Mutating a minibinder against a Bacteroidota outer membrane beta-barrel domain-containing protein

Target sequence: MRKSYLRQLLCLSLTTCLLNAAFAQQVENKFPELRPRQNIYVELGGNGIAFNVMYETRLKKSADGIGIKAGLGGFGDGYEKVFTLPVGVNWLLTRDNKHFFEAGAGVTFLHYDAIYDPWWSGGIYDPYPVDLGGLSVDKKNSVYGHLTLGYRRQPKNGGIMWGVALTPHFNENGFWPVWVGVKFGYSFARK

Starting binder: DEAKEVVKEAMDVNSQPPDPKLLKEAIQKTQDELKKPVSKEQRRMLIYMLMKLIRKLIVGEYKKKGDYAMASIVSQIHIYVRFFYFNFN

Backbone model:
């Protein structure tokens, strides 16, 4: 079996484990009068550039309104490694507690590492500035700001959620007006 | 070494927008290096650089037109293509 198939199986196994944990959480909602106000989801693109896992919660006992979110993300291809820590605040707006508009803002801590560059053998190697997510990044550890405008579906009684968003981002070197995020995850209630 | 200098100049971040003629030349020289007998590791690196150069050319053309939607789509697709190619080949 090729090594690449083992990585695929590991990624699928981890994803399946997370979905099974979300299922177990759904079964344990013993407070049906509480609207789901927590979410855990994976995001392709979005606030963490490529791949990230996000947790978020509303500050009030409702499914809408102001909330906070935080996550972990990353990307690697054998020549570059990127780690992201997105954090932010958002507002969820709804009329039916099922379909939500999201508006948000935050920052993402970014760690970049060049693992191998055979084109620069023998000399002083400086991979900076680099293009990450459309932004020019000048150093190993940096921060970028981001905005979020999107739509999501969150079931009234908890369960599978999904969404899409436009996530412009910016740093001291520029502004990238369009970056798409797609999210899949689970809504639930905690006291 | 000559190909390295062309590629290095084409990847210069301070060049805004990147010169399409220089990018096309760098792409051609990278493709020419791929035609030579090279090690498996060197072939992977050349493919990596080729992907980055092609992305830079295509994204630059869309940015010049003001089409940031397509520029973003290409940039995001490129990240995922790179991820899967180099982690599963």

Every structure and outcome here was a computed prediction, and none came from an experiment.

Consider K8R, Y48F and R82F. Binder Lys8 had touched target Trp120, Tyr48 had hydrogen-bonded to target Glu80, and Arg82 had formed salt bridges with target Asp77 and Glu80. Predicted affinity was about unchanged, and the starting design remained the incumbent. The binder shifted, with Arg8 reaching target Tyr128 and Phe48 lying against target Asp77, Tyr79, Glu80 and Tyr116. These contacts may have offset the lost polar bonds.

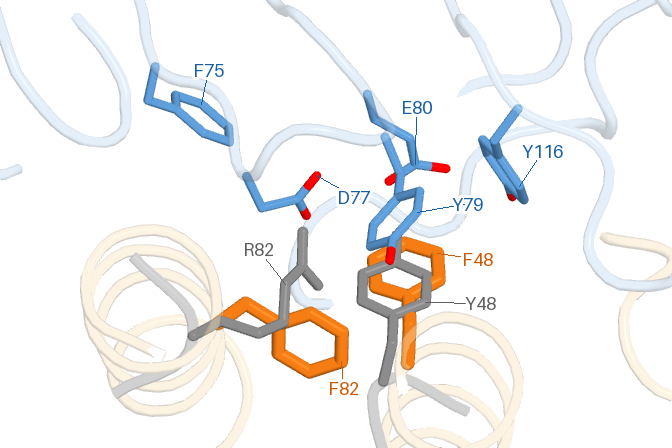
Y48F and R82F near target Asp77, Tyr79 and Glu80, with old side chains gray, new ones orange and target residues blue. The close-ups each come from a single predicted structure, whose polar contacts are dashed; the text goes by what most predictions agree on, which may be fewer bonds.

The next variant carried A71I, Q76N and F88E. Binder Ala71 had touched target Trp176, Gln76 had met target Trp179 and hydrogen-bonded to the Val180 backbone, and Phe88 had no steady partner. It was predicted to be a far worse binder than the incumbent. No reliable pose emerged, leaving no contacts to explain the loss.

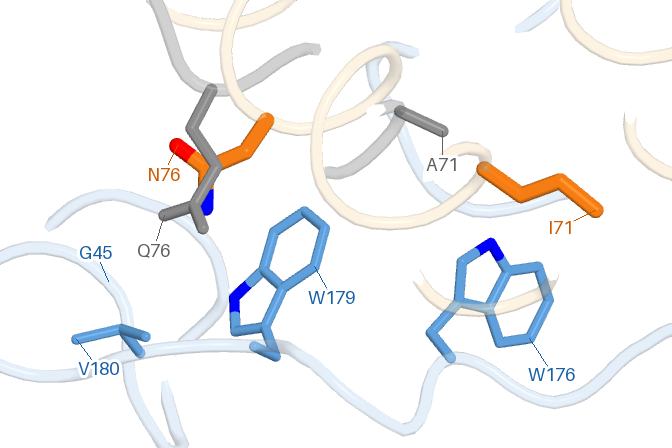
Q76N and A71I near target Trp176, Trp179 and Val180.

K8E, K52F and Q76N changed the binder residues that met target Trp120, Glu80 and Val180, respectively. Modelled affinity fell sharply. In a shifted pose, Glu8 only grazed the target and Phe52 lost the lysine's salt bridge. Asn76 kept target Trp179 but lost the backbone hydrogen bond, probably because it was shorter than glutamine.

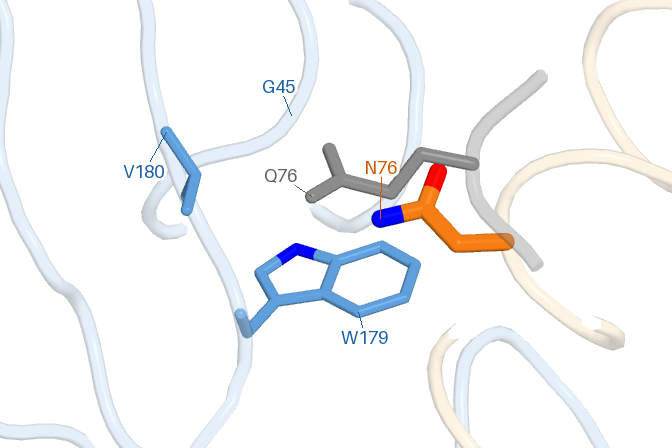
Q76N near target Trp179 and Val180.

V7Y, Y48M and Y80M replaced binder Val7, which touched target Trp119, and two tyrosines. Tyr48 had bonded to target Glu80, and Tyr80 to the target backbone at Gly45 and Ala50. Under these mutations, the predicted interface became weaker. The binder moved, Tyr7 left the tryptophan, and the methionines kept only target Tyr79 and Ala50. Flexible chains seemed poor substitutes for the rings.

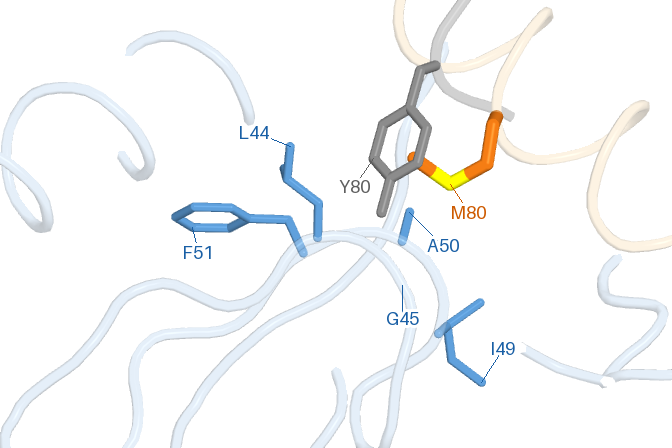
Y80M near target Gly45, Ala50 and Phe51.

A3G, Q76T and R82E altered binder Ala3, which had no steady contact, Gln76, bonded to target Val180, and the salt-bridging Arg82. With these in place, the binder was predicted to underperform the incumbent. The pose shifted, Thr76 lost the backbone bond, and Glu82 sat near target Asp77 and Glu80, where like charges probably repelled.

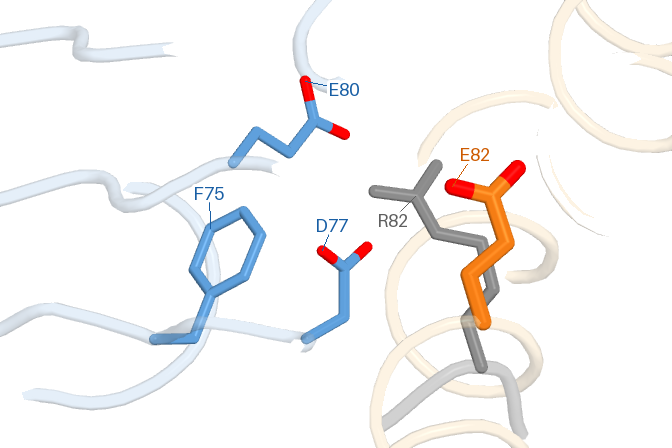
R82E near target Phe75, Asp77 and Glu80.

Consider S72Y, F83L and N89D. Binder Ser72 had hydrogen-bonded to target Trp176 and the Val178 backbone, Phe83 had rested against target Phe51 and Phe75, and Asn89 had been free. Predicted affinity was greatly lowered. Leu83 kept both partners, while Tyr72 traded the serine's bonds for one to the target Val180 backbone. The pose changed, perhaps because tyrosine was too bulky for this site.

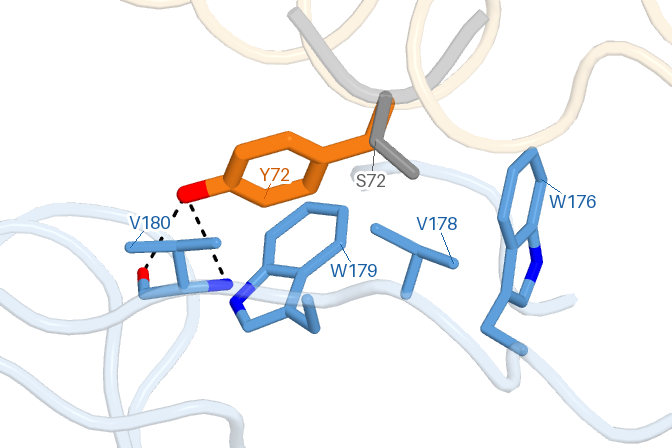
S72Y near target Trp176, Val178, Trp179 and Val180.

Another variant combined E41D, M45F and Y48F. Binder Glu41 had grazed target Tyr79 and Tyr116, Met45 had touched target Tyr79, Pro118 and Trp119, and Tyr48 had bonded to target Glu80. It was predicted to be a better binder and became the incumbent. Phe45 settled among target Tyr79, Tyr116 and Trp120, and Phe48 also reached Tyr116. This aromatic packing plausibly outweighed placing Asp41 near the like-charged target Asp117, though no mutation was tested alone.

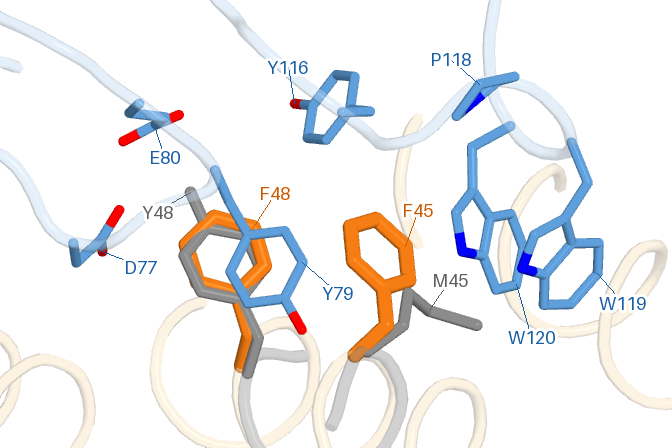
Y48F and M45F near target Tyr79, Tyr116, Trp119 and Trp120.

F45L, F48Y and R55H changed both new binder phenylalanines, which shared target Tyr79 and Tyr116, and Arg55, which paired with target Asp131. Computed affinity fell. Tyr48 regained its bond to target Glu80, but Leu45 lacked the contacts with target Tyr116 and Trp120, and His55 found no steady partner. Losing either the ring at 45 or the salt bridge could have been responsible.

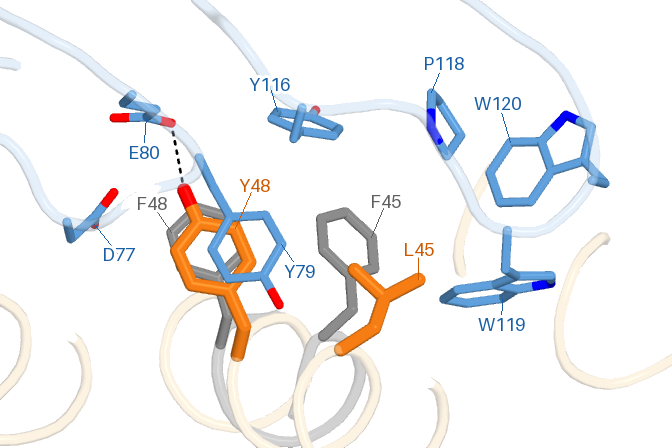
F45L and F48Y near target Tyr79, Glu80, Tyr116 and Trp120.

D41N, F48L and Y80F replaced binder Asp41 near target Asp117, Phe48 against target Tyr79 and its neighbors, and Tyr80, bonded to the target backbone. The modelled interface weakened. Asn41 removed the like-charge pairing, but Leu48 kept only target Tyr79. Phe80 touched more of the target yet had no hydroxyl to bond with Gly45 and Ala50, suggesting that added packing did not cover the losses.

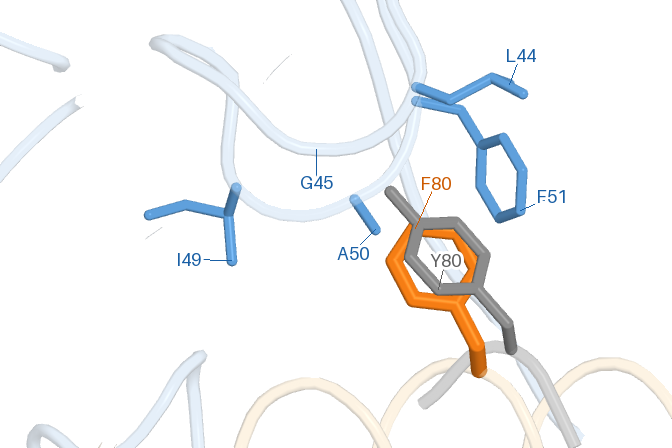
Y80F near target Leu44, Gly45, Ala50 and Phe51.

K56F, Y80F and N87T altered binder Lys56, which grazed target Asp131, and Tyr80 and Asn87, both bonded to the target backbone, the latter at Gly76. The variant was predicted to underperform the incumbent by a wide margin. Phe56 leaned against target Asp131, but the backbone bonds vanished and the binder shifted, pulling its Lys4 off target Trp119 and Trp120. Those bonds may have held the helix in register.

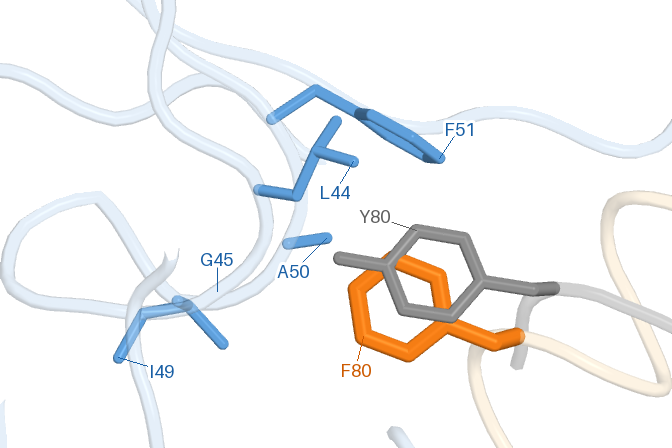
Y80F near target Gly45, Ile49, Ala50 and Phe51.

Consider R44F, F45I and K63W. Binder Arg44 had touched target Tyr79, Phe45 had sat in the target's aromatic cluster, and Lys63 had lain against target Trp176. Predicted affinity was much lower. In the altered pose, Phe44 and Trp63 merely brushed the target, and Ile45 kept only target Tyr79. Greater hydrophobicity apparently offered little without a matching shape.

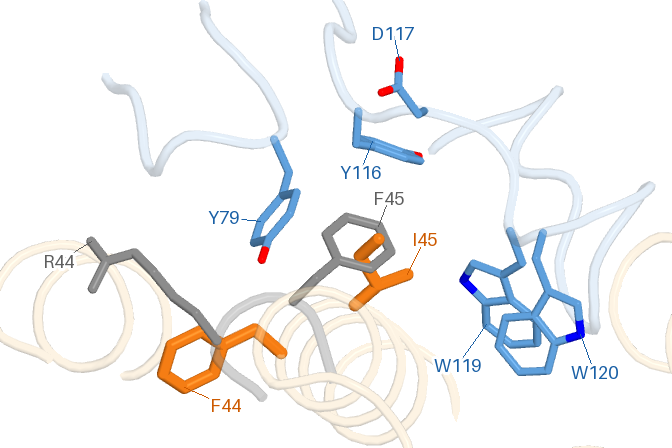
F45I and R44F near target Tyr79, Tyr116 and Trp120.

The D41N, V59L and I79L variant changed binder Asp41 near target Asp117, Val59 at the edge of target Trp176, and Ile79 against target Phe75 and Trp179. It was predicted to bind worse than the incumbent. Leu79 kept both partners and added target Ala50, while Asn41 and Leu59 made only glancing contact. The pose moved, but the contacts gave no clear reason for the decline.

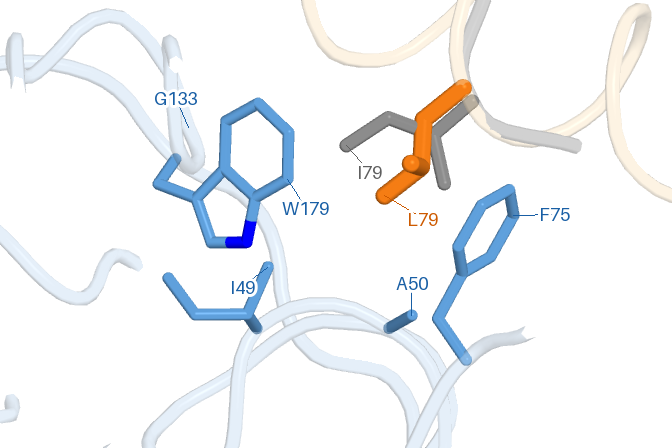
I79L near target Ala50, Phe75 and Trp179.

N14L, Q28K and F48Y modified binder Asn14 and Gln28, neither in steady contact, and Phe48, which lay against target Asp77, Tyr79, Glu80 and Tyr116. Predicted affinity rose, making this the incumbent. Tyr48 again hydrogen-bonded to target Glu80, while Leu14 and Lys28 stayed off the interface. The bond may have helped, but F48Y had also appeared in a weaker variant, so effects on the binder's own helices remained possible.

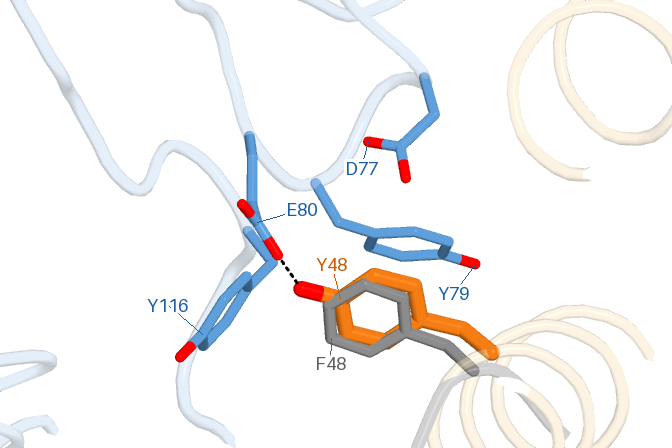
F48Y near target Asp77, Tyr79, Glu80 and Tyr116.

I79V, F86K and F88I replaced binder Ile79 against target Phe75 and Trp179, Phe86 against target Asp77 and Tyr79, and Phe88, which grazed target Cys11. The computed interface became far weaker. Val79 lost target Trp179, Lys86 lost target Tyr79, and Ile88 had no steady contact. Binder Arg82 and Phe83 also left target Phe75, and Asn87 lost its backbone bond, suggesting that this whole stretch had loosened.

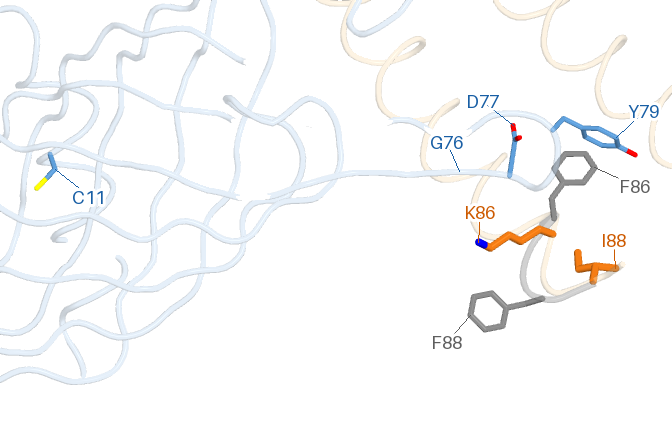
F86K and F88I near target Cys11, Asp77 and Tyr79.

R44P, Y80F and F83E changed binder Arg44 near target Arg7, the backbone-bonding Tyr80, and Phe83 against target Phe51 and Phe75. With them in place, the binder was predicted to trail the incumbent. Phe80 kept only target Phe51. Glu83 bonded to the target Gly76 backbone but put a charge beside nonpolar rings, a likely cost, and Pro44 may have strained its helix.

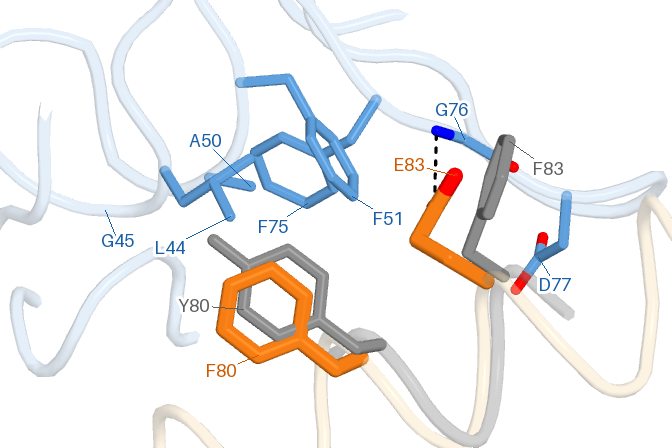
F83E and Y80F near target Phe51, Phe75 and Gly76.

Consider V7I, F45L and Y80F. Binder Val7 had touched target Trp120, Phe45 had met target Tyr79, Tyr116 and Trp120, and Tyr80 had bonded to target Gly45 and Ala50. Modelled affinity was lowered. Ile7 kept its partner, but Leu45 lost target Tyr116 and Phe80 lost the backbone bonds. This again pointed to the ring at 45, the hydroxyl at 80, or both.

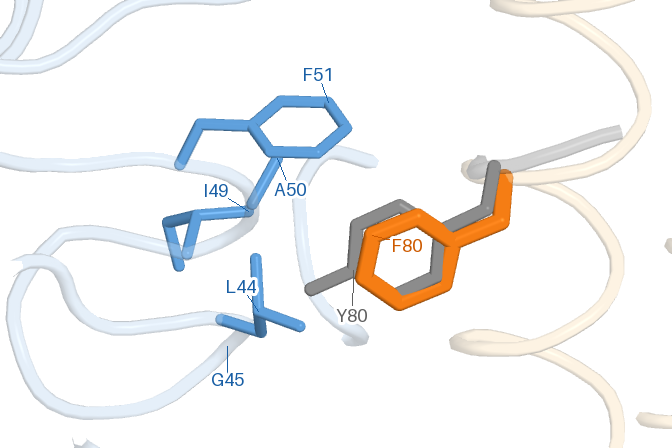
Y80F near target Leu44, Gly45, Ala50 and Phe51.

The M11Y, S75F and F86V variant altered binder Met11 among target Tyr116, Trp120 and Tyr125, Ser75 against target Trp179, and Phe86 against target Asp77 and Tyr79. It was predicted to be a worse binder than the incumbent. Val86 kept its partners and Phe75 gained several, but Tyr11 moved to target Pro127, and binder Val7 and Phe45 lost target Trp120. The larger side chains may have pushed the binder out of position.

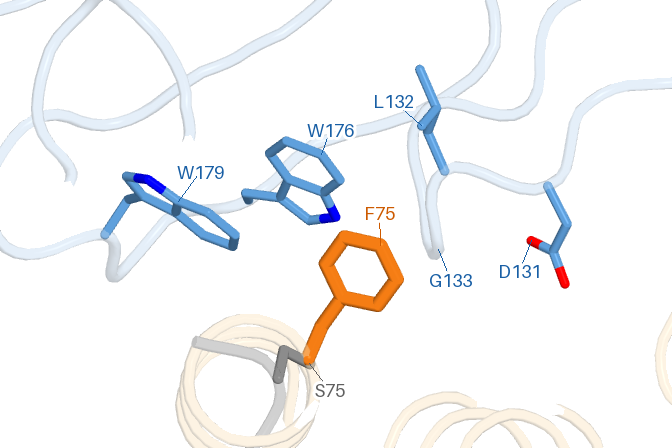
S75F near target Leu132, Gly133, Trp176 and Trp179.

The best design carried N14L, Q28K, E41D and M45F, with Tyr48 restored. It was predicted to bind far better than the start, with a confidently modelled interface.

Final binder: DEAKEVVKEAMDVLSQPPDPKLLKEAIKKTQDELKKPVSKDQRRFLIYMLMKLIRKLIVGEYKKKGDYAMASIVSQIHIYVRFFYFNFN

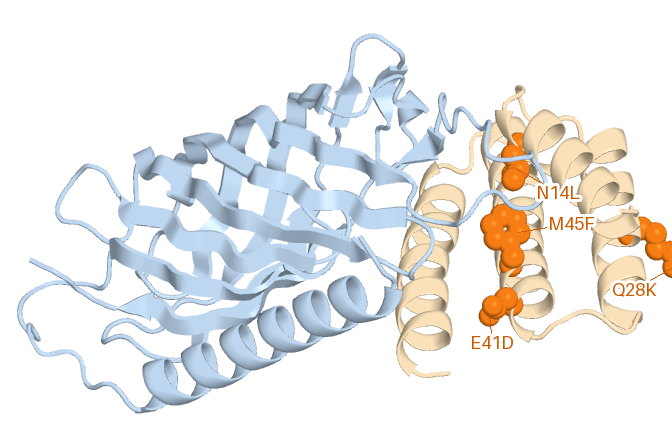
The final complex, with the target pale blue, the binder pale orange and side chains differing from the start as orange spheres.

Because mutations always came in groups, the preferences of single positions were inferences. In the binder's third helix, the predictions favored phenylalanine at 45, among target Tyr79, Tyr116 and Trp120, and an aromatic ring at 48, with tyrosine adding a bond to target Glu80. Lys52, Arg55 and Arg82 of the binder supplied positive charge opposite target Glu80, Asp131 and Asp77, although one variant lacking Arg82 held level. In the first helix, binder Val7 and Met11 lay against target Trp120.

Along the fourth helix, the predictions favored hydrogen bonds to the target backbone from binder Ser72, Gln76, Tyr80 and Asn87. They also favored nonpolar bulk from binder Ile79, Phe83 and Phe86 against target Trp179, Phe75, Phe51 and Tyr79. They argued against shortening binder Gln76, removing the Tyr80 hydroxyl, putting aliphatic chains at 45 or 48, placing large rings at 72 or 75, and introducing acids at 82 or 83.